# Side-chain choices in a nanobody against a DUF4224 protein

A tryptophan set in a helix, with a lysine one turn further along, was the landmark of this site on a DUF4224 domain-containing protein from Comamonas. The binder was a nanobody of 121 residues. Nothing here was made or assayed, and all structures and binding effects were computed.

Target sequence: MTGFLTKEERRELTGYRNQSPQIAWLKSKGLPFQIDEDRLIVMRSHVQQWIEGKPLVKSKGVNFSAVK

Starting nanobody: EVQLVESGGGLVQAGGSLRLSCAASGRTSSLNIMGWFRQAPGKERTFVARILLALALTYYADSVKGRFTISRDNAKNTVYLQMNSLKPEDTAIYYCAADPGHSTGDGYDYWGQGTQVTVSS

Structure prediction before any mutation:
């Protein structure tokens, strides 16, 4: 089970209560996310890769890797 | 603003242990990542370990994996570096660093003054 961040974990990670600024923060850091029926989904494994400073690979499109 | 104060450094024999602490004060609620760096005499400052405060996710330099552990307190104002199986090459000034994580900047904006760790053979 890959594990998704809980609502509280997303709030603590991003520093924002509301979803719209949380999404903006995730974009600014290059962290991948998905919107599923208006729910913000962030995979715990992607956060781990971000803290490690490794590029996140996508099948196509924008590279979401974080610099750290 | 945020101030970082390291403590716990000292002189220890090879194979020994030390526990460093870094206390953050000021506007600490904005902190996102904290970490440890070290600088040996005549060398560049290098990464040791970091922790994502919200989730307690950690990452280590290869040279310290399995020997050092970074952790944080419940209030997320203090981080620790437990250093075991110390080697003479671990001798350095150890710096605490913090990244506020807001969209206007990346990297470590705040740094402590450092604490000396000396490992004798």
């Amino acid at each position: 089970m890959t594990g998704f961040l809980t609502k509280e974990e997303r709030r603590e990670l991003t520093g924002y209560r509301n979803q719209s600024p949380q999404i903006a923060w995730l974009k600014s850091k290059g962290l991948p996310f998905q919107i599923d029926e208006d729910r913000l989904i962030v995979m715990r494994s992607h956060v781990q890769q971000w803290i490690e400073g490794k590029p996140l690979v996508k099948s196509k499109g924008v590279n979401f890797s974080a610099v750290k | 603003e945020v101030q970082l104060v390291e403590s716990g450094g000292g002189l220890v024999q090879a194979g020994g242990s030390l526990r460093l602490s870094c206390a953050a004060s000021g506007r600490t609620s904005s902190l996102n990542i904290m970490g440890w760096f070290r600088q040996a005499p005549g060398k560049e400052r290098t990464f040791v370990a970091r922790i994502l405060l919200a989730l307690a996710l950690t990452y280590y330099a290869d040279s310290v994996k399995g020997r050092f552990t970074i952790s944080r307190d419940n209030a997320k104002n203090t981080v620790y570096l437990q250093m075991n199986s110390l080697k003479p090459e671990d001798t350095a000034i150890y710096y605490c660093a913090a990244d506020p994580g807001h969209s206007t900047g990346d990297g470590y904006d705040y740094w402590g003054q450092g604490t000396q760790v000396t490992v004798s053979s």

Numbering ran sequentially along each chain, without an antibody scheme. Every substitution was in the nanobody, and each mutant was built on and compared with the incumbent, the best design up to that point.

## 1. G101R+H102F

In CDR3, the backbone of Gly101 hydrogen-bonded to the target's Trp25 and Lys29, and that of His102 to Lys29. The G101R+H102F mutant was a keeper, predicted to bind better, and became the incumbent.

Arg101 retained those bonds, reached the backbone of the target's Glu12 and Leu13, and lay against Thr14. Phe102 settled against the target's Tyr16 and Trp25. A long hydrogen-bond donor and an aromatic ring among aromatics were both plausible contributors.

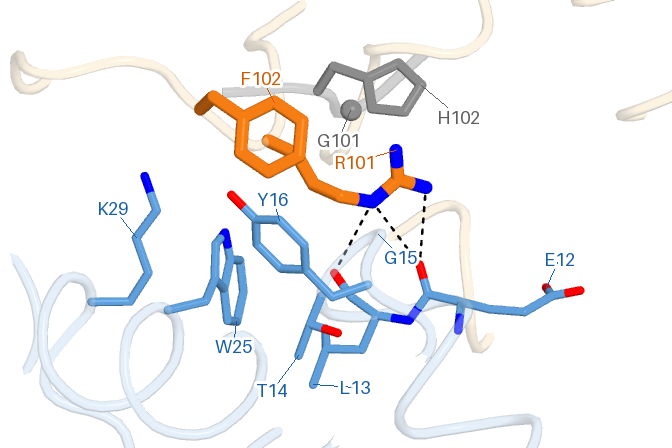
G101R+H102F near the target's Glu12, Leu13, Tyr16 and Trp25, with old side chains gray, new ones orange and target residues blue. Throughout, dashed lines are the polar contacts of just the one model drawn; only those that persist from model to model count as bonds in the text.

## 2. R50V+L57S

In CDR2, Arg50 hydrogen-bonded to the backbone of the target's Ile51, and Leu57 rested on the target's Val47. All told, the mutant was predicted to bind far more weakly.

No reliable bound arrangement emerged. Valine lacked arginine's donor group and serine lacked leucine's hydrophobic bulk, so either loss could have mattered.

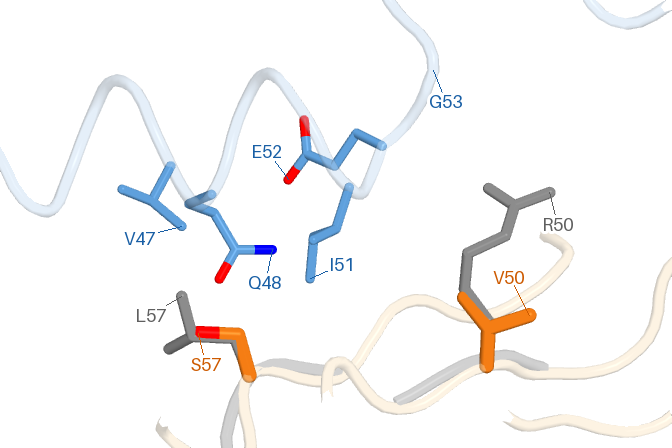
R50V+L57S laid onto the earlier pose, near the target's Val47 and Ile51.

## 3. R101N+F102Y

Arg101 bonded to the target backbone at Glu12 and Leu13, while Phe102 leaned on the target's Tyr16 and Trp25. Given R101N+F102Y, the model expected diminished binding.

Asn101 still met the target's Thr14 and Trp25 but lost the bonds to Glu12, Leu13 and Lys29. Tyr102 found no stable contact. Asparagine was probably too short, and the added hydroxyl may have suited the aromatic patch poorly.

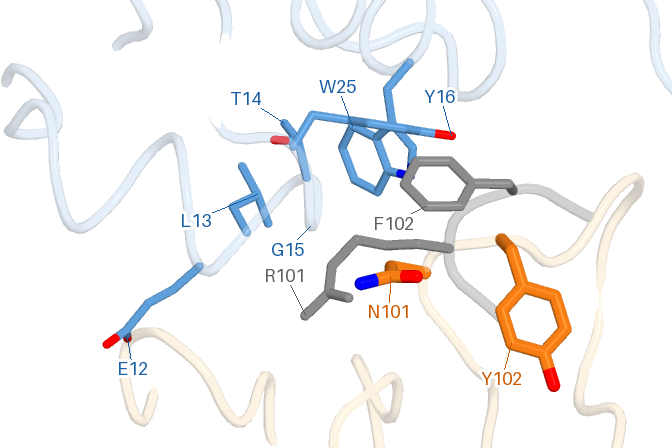
R101N+F102Y near the target's Thr14, Tyr16 and Trp25.

## 4. R50Y+A54V

Arg50 bonded to the backbone of the target's Ile51, and Ala54 sat against the target's Glu12. The mutant was dropped, with much worse predicted binding.

The model could not place it with confidence. A rigid ring may have been a poor stand-in for arginine's flexible reach, though the valine could also have contributed.

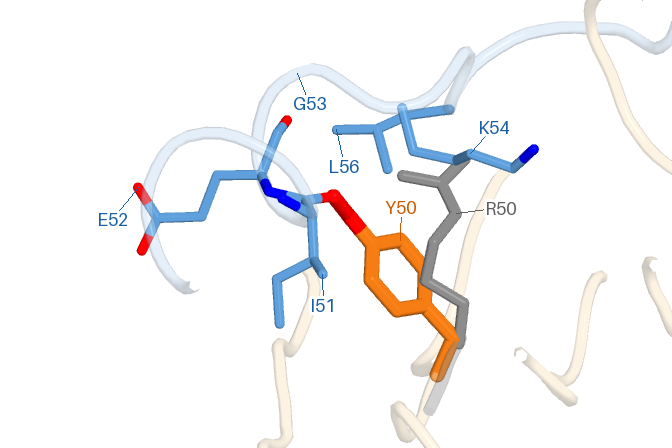
R50Y near the target's Ile51, Glu52 and Lys54.

## 5. Y59D+Y108F

Tyr59 of CDR2 lay against the target's Glu52, while Tyr108 of CDR3 had no consistent contact. All told, this mutant was predicted to bind more strongly, and both substitutions were carried forward.

Asp59 formed a salt bridge with the target's Lys68, and Phe108 only grazed the target's Leu56 and Lys58. Framework residue Phe47 also met Lys68, and Arg50 gained packing against the target's Ile51 and Leu56. These gains may have outweighed the repulsion between Asp59 and the like-charged Glu52.

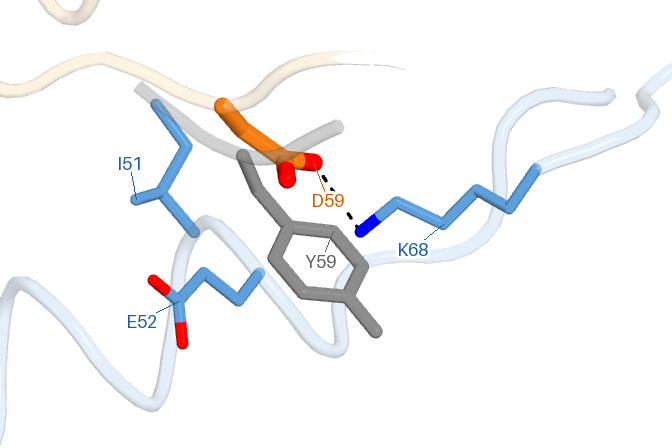
Y59D near the target's Ile51, Glu52 and Lys68.

## 6. N32L+R101K

Asn32 of CDR1 brushed the target's Leu13, Trp25 and Trp50. Arg101 spread across target residues Glu12 to Gly15 and Trp25. Given N32L+R101K, the model expected improved binding, and this mutant became the incumbent.

Leu32 nestled against Trp25, a natural partner for a hydrophobic side chain. Lys101 kept the bond to the Glu12 backbone and bonded through its own backbone to Trp25 and Lys29, despite touching less than arginine had. The binder's Asp99 switched its salt bridge from the target's Lys58 to Lys54. Neither substitution could be credited alone.

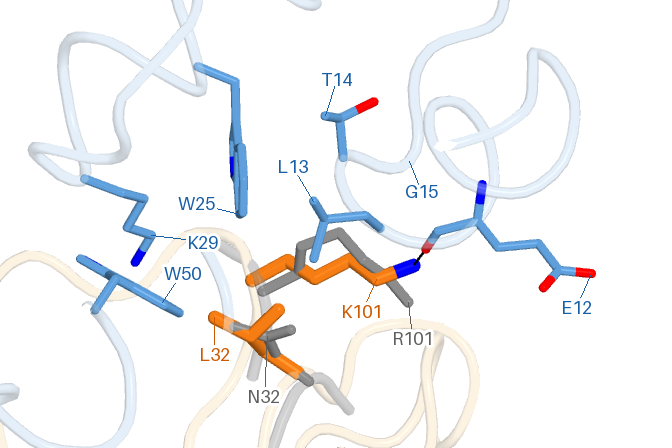
N32L+R101K near the target's Glu12, Leu13, Trp25 and Lys29.

## 7. G107M+D109E

In CDR3, Gly107 skimmed the target loop from Pro55 to Lys58, and Asp109 formed a salt bridge with Lys58. The mutant was discarded, as it was predicted to bind far worse.

The nanobody shifted on the target, and neither new residue held a contact. Methionine may have crowded the loop, while glutamate preserved the charge but not the bridge.

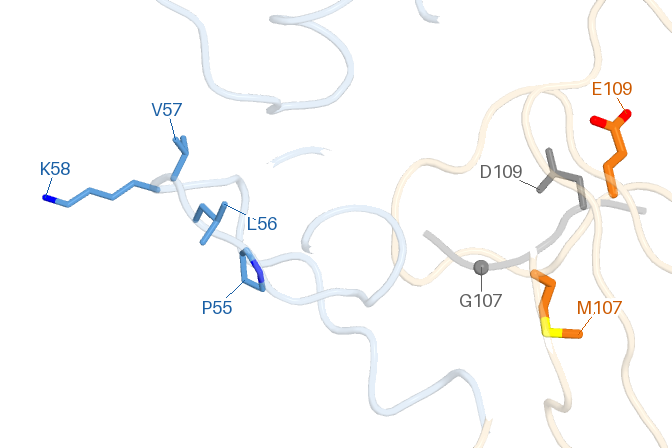
G107M+D109E near the target's Pro55 to Lys58.

## 8. I33P+D59T

Ile33 of CDR1 rested on the target's Ile51 and Lys54, and Asp59 on the target's Glu52. All told, the mutant was expected to bind much more weakly.

No trustworthy complex was obtained. Proline, which restricts the backbone and lacks an amide hydrogen, may have distorted CDR1, but the threonine could not be excluded as a cause.

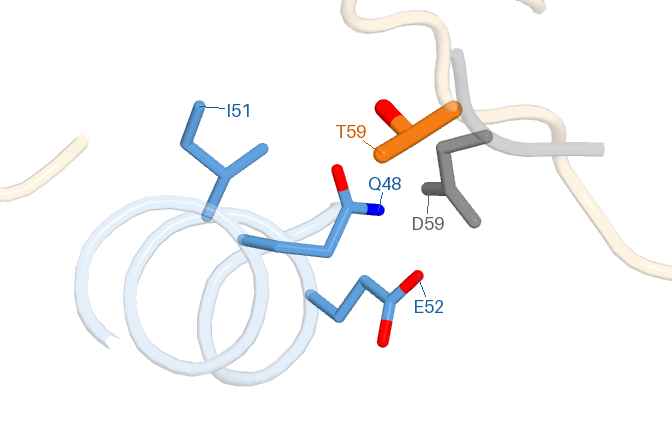
D59T near the target's Gln48, Ile51 and Glu52.

## 9. A54G+T58S

Ala54 touched the target's Glu12 and Leu13, and the backbone of Thr58 bonded to the target's Gln48. Given A54G+T58S, the model expected sharply diminished binding.

Ser58 kept its bond, whereas Gly54 hardly reached Glu12. Asp99 also traded the target's Lys54 for Lys58. Removing a methyl group at each position may have cost packing and loosened CDR2.

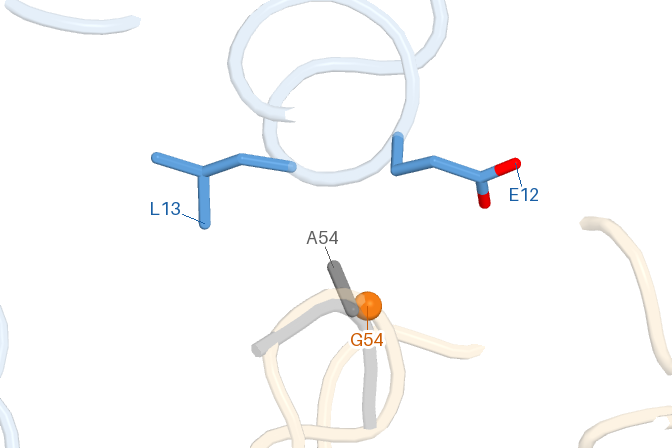
A54G near the target's Glu12 and Leu13.

## 10. D59Y+S103T

Asp59 lay against the target's Glu52, and Ser103 of CDR3 made only glancing contact with the target's Lys29. The mutant was set aside, with worse predicted binding.

The restored Tyr59 still touched Glu52, and Thr103 gained a backbone bond to Lys29, but Arg50 lost the target's Leu56. That contact had arrived together with Asp59, hinting at an indirect role for the aspartate.

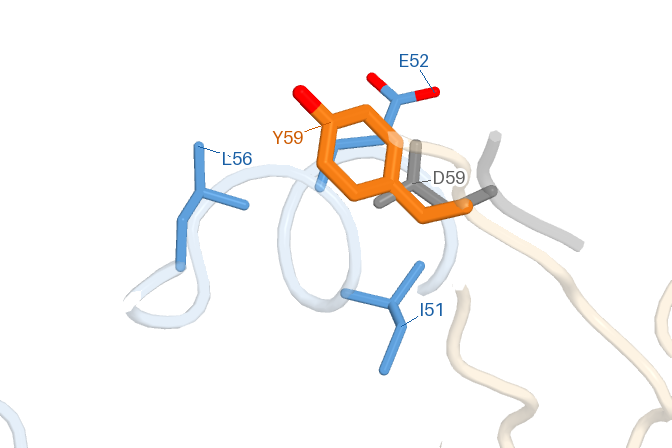
D59Y near the target's Ile51, Glu52 and Leu56.

## 11. L32F+D99Y

Leu32 sat on the target's Trp25, and Asp99 paired with the target's Lys54. All told, the mutant was predicted to bind far more weakly.

Phe32 spread over the target's Leu13, Trp25 and Trp50, and Tyr99 hydrogen-bonded to Lys54. However, the binder's Asp106 lost its own salt bridge to Lys54, and Phe102 left the target's Tyr16 and Trp25. The new rings apparently gained contacts at the expense of more useful ones.

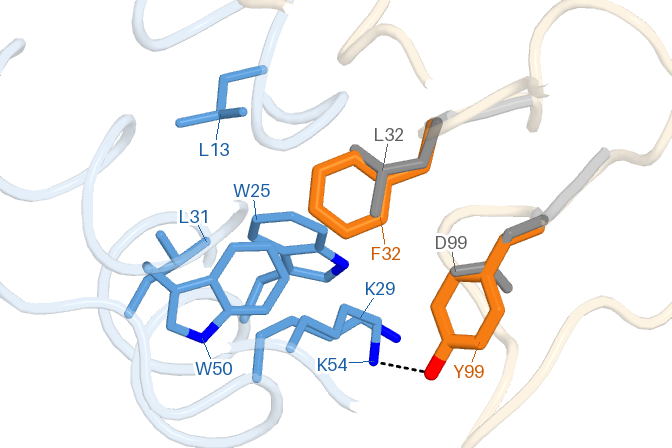
L32F+D99Y near the target's Leu13, Trp25, Trp50 and Lys54.

## 12. L52I+F108W

Leu52 of CDR2 touched the target's Leu13, and Phe108 lay at the fringe of the target's Leu56 and Lys58. Given L52I+F108W, the model expected essentially unaltered binding, so the incumbent stayed.

Ile52 met the target's Trp50 and Ile51 instead, and Trp108 reached the target's Phe64. Meanwhile Asp106 lost the target's Lys54 and Pro55. Gains and losses seemed to cancel.

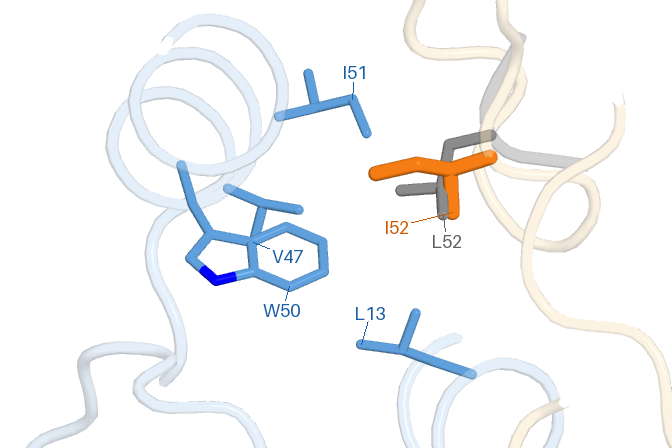
L52I near the target's Leu13, Trp50 and Ile51.

## 13. A54G+K101G

Ala54 met the target's Glu12 and Leu13, while Lys101 bonded to the target's Glu12, Trp25 and Lys29. The mutant was dropped, being predicted to bind much worse.

Gly54 again scarcely reached Glu12, and Gly101 kept only the backbone bond to Lys29. The binder's Leu55 and Leu57 lost the target's Val47 and Gln48, respectively. Both glycines probably removed support near Glu12.

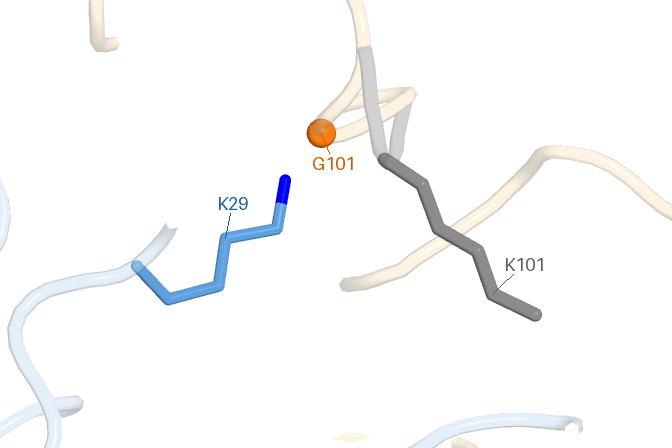
K101G near the target's Lys29, with the old binder laid onto the new pose.

## 14. L55S+D99E

Leu55 of CDR2 fitted against the target's Leu5, Glu9 and Val47, and Asp99 bridged to the target's Lys54. All told, far weaker binding was predicted.

The model found no dependable pose. Serine would have left a largely hydrophobic patch uncovered, although the longer acid might also have upset the salt bridge.

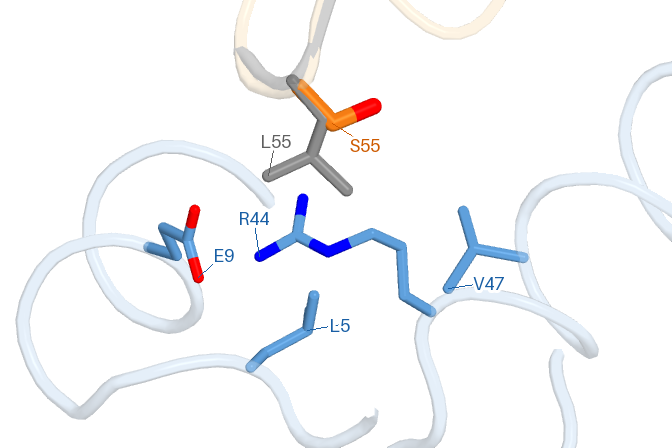
L55S laid onto the earlier pose, near the target's Leu5, Glu9 and Val47.

## 15. D59Y+G107D

Asp59 touched the target's Glu52, and Gly107 passed lightly along the target's Pro55 to Lys58. Given D59Y+G107D, the model expected greatly diminished binding.

Tyr59 stayed on Glu52, but Asp107 found no lasting partner. Arg50 again lost the target's Leu56, and Asp106 lost its bridge to Lys54. Since mutant 10 shared D59Y and suffered less, position 107 plausibly had little room for a side chain.

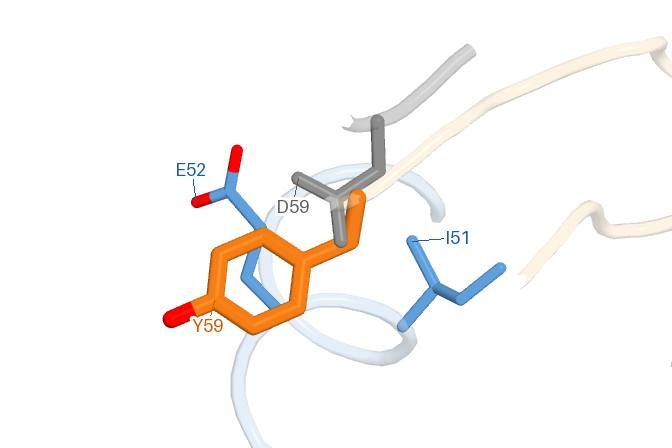
D59Y near the target's Ile51 and Glu52.

## 16. L32D+R50E

Leu32 covered the target's Trp25. Arg50 bonded to the target backbone at Ile51 and Lys54 and lay against Leu56. The mutant was rejected, with far worse predicted binding.

Its position on the target remained unresolved. Aspartate was presumably a poor partner for a tryptophan ring, and glutamate could not donate hydrogen bonds to backbone carbonyls.

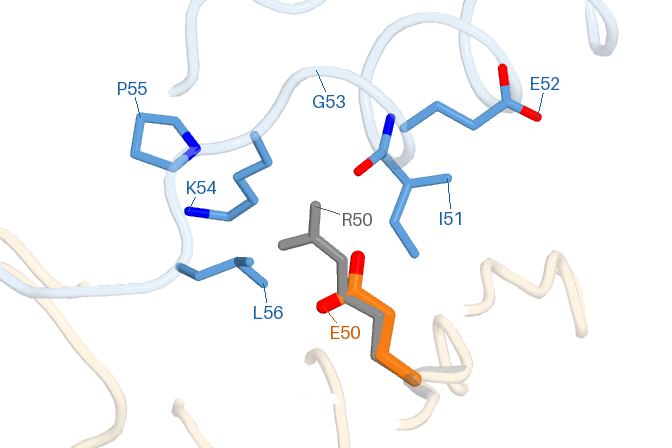
R50E laid onto the earlier pose, near the target's Ile51 to Leu56.

## 17. I33T+A54V

Ile33 leaned on the target's Ile51 and Lys54, and Ala54 on the target's Glu12 and Leu13. All told, the mutant was predicted to bind more weakly.

Val54 kept alanine's partners, but Thr33 only brushed Ile51, and Asp106 lost its bridge to Lys54. Reduced hydrophobic packing at position 33 was a likely cause. This milder result with A54V also cast suspicion on R50Y in mutant 4.

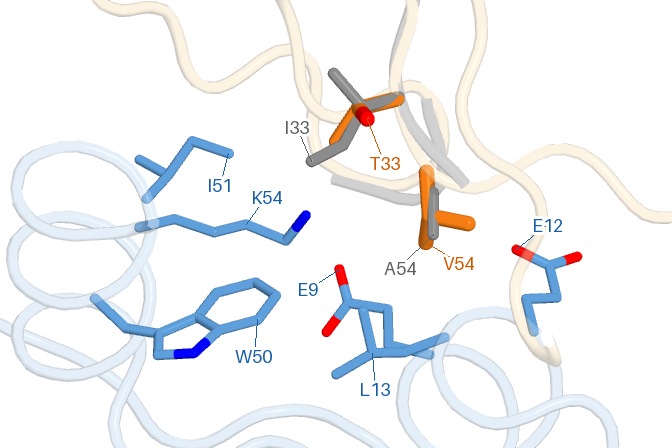
I33T+A54V near the target's Glu12, Leu13, Ile51 and Lys54.

## What the predictions favored

The best design was mutant 6, which carried N32L+Y59D+G101K+H102F+Y108F relative to the start. It was predicted to bind far better than the starting nanobody, with a confidently modelled interface.

Final nanobody: EVQLVESGGGLVQAGGSLRLSCAASGRTSSLLIMGWFRQAPGKERTFVARILLALALTDYADSVKGRFTISRDNAKNTVYLQMNSLKPEDTAIYYCAADPKFSTGDGFDYWGQGTQVTVSS

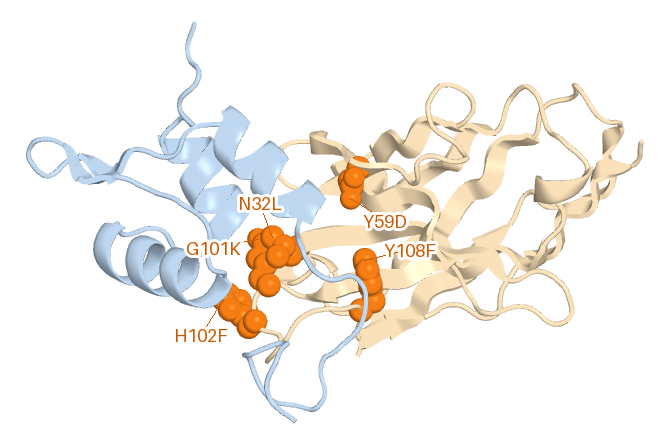
The final complex, with the target pale blue, the binder pale orange and side chains that differ from the start as orange spheres.

Because substitutions came in pairs, each preference remained an inference. Around the target's Trp25, the predictions favored leucine at binder position 32, phenylalanine at 102, and a long, positively charged side chain at 101 to reach the Glu12 backbone. Along the target's helices, they favored the aliphatic Ile33, Ala54, Leu55 and Leu57, while position 52 appeared to accept leucine or isoleucine.

Arg50 supplied hydrogen bonds to the target backbone at Ile51 and Lys54, and every mutant that replaced it lacked a reliable pose. Aspartates at 99, 106 and 109 complemented the target's Lys54 and Lys58. Aspartate was also favored at 59, though its bridge to Lys68 did not persist and the final contacts did not explain the preference.

The predictions argued against shortening residue 101, placing glycine at 54, adding a side chain at 107, putting polar residues on the hydrophobic patches, or giving up Arg50 and the CDR3 salt bridges.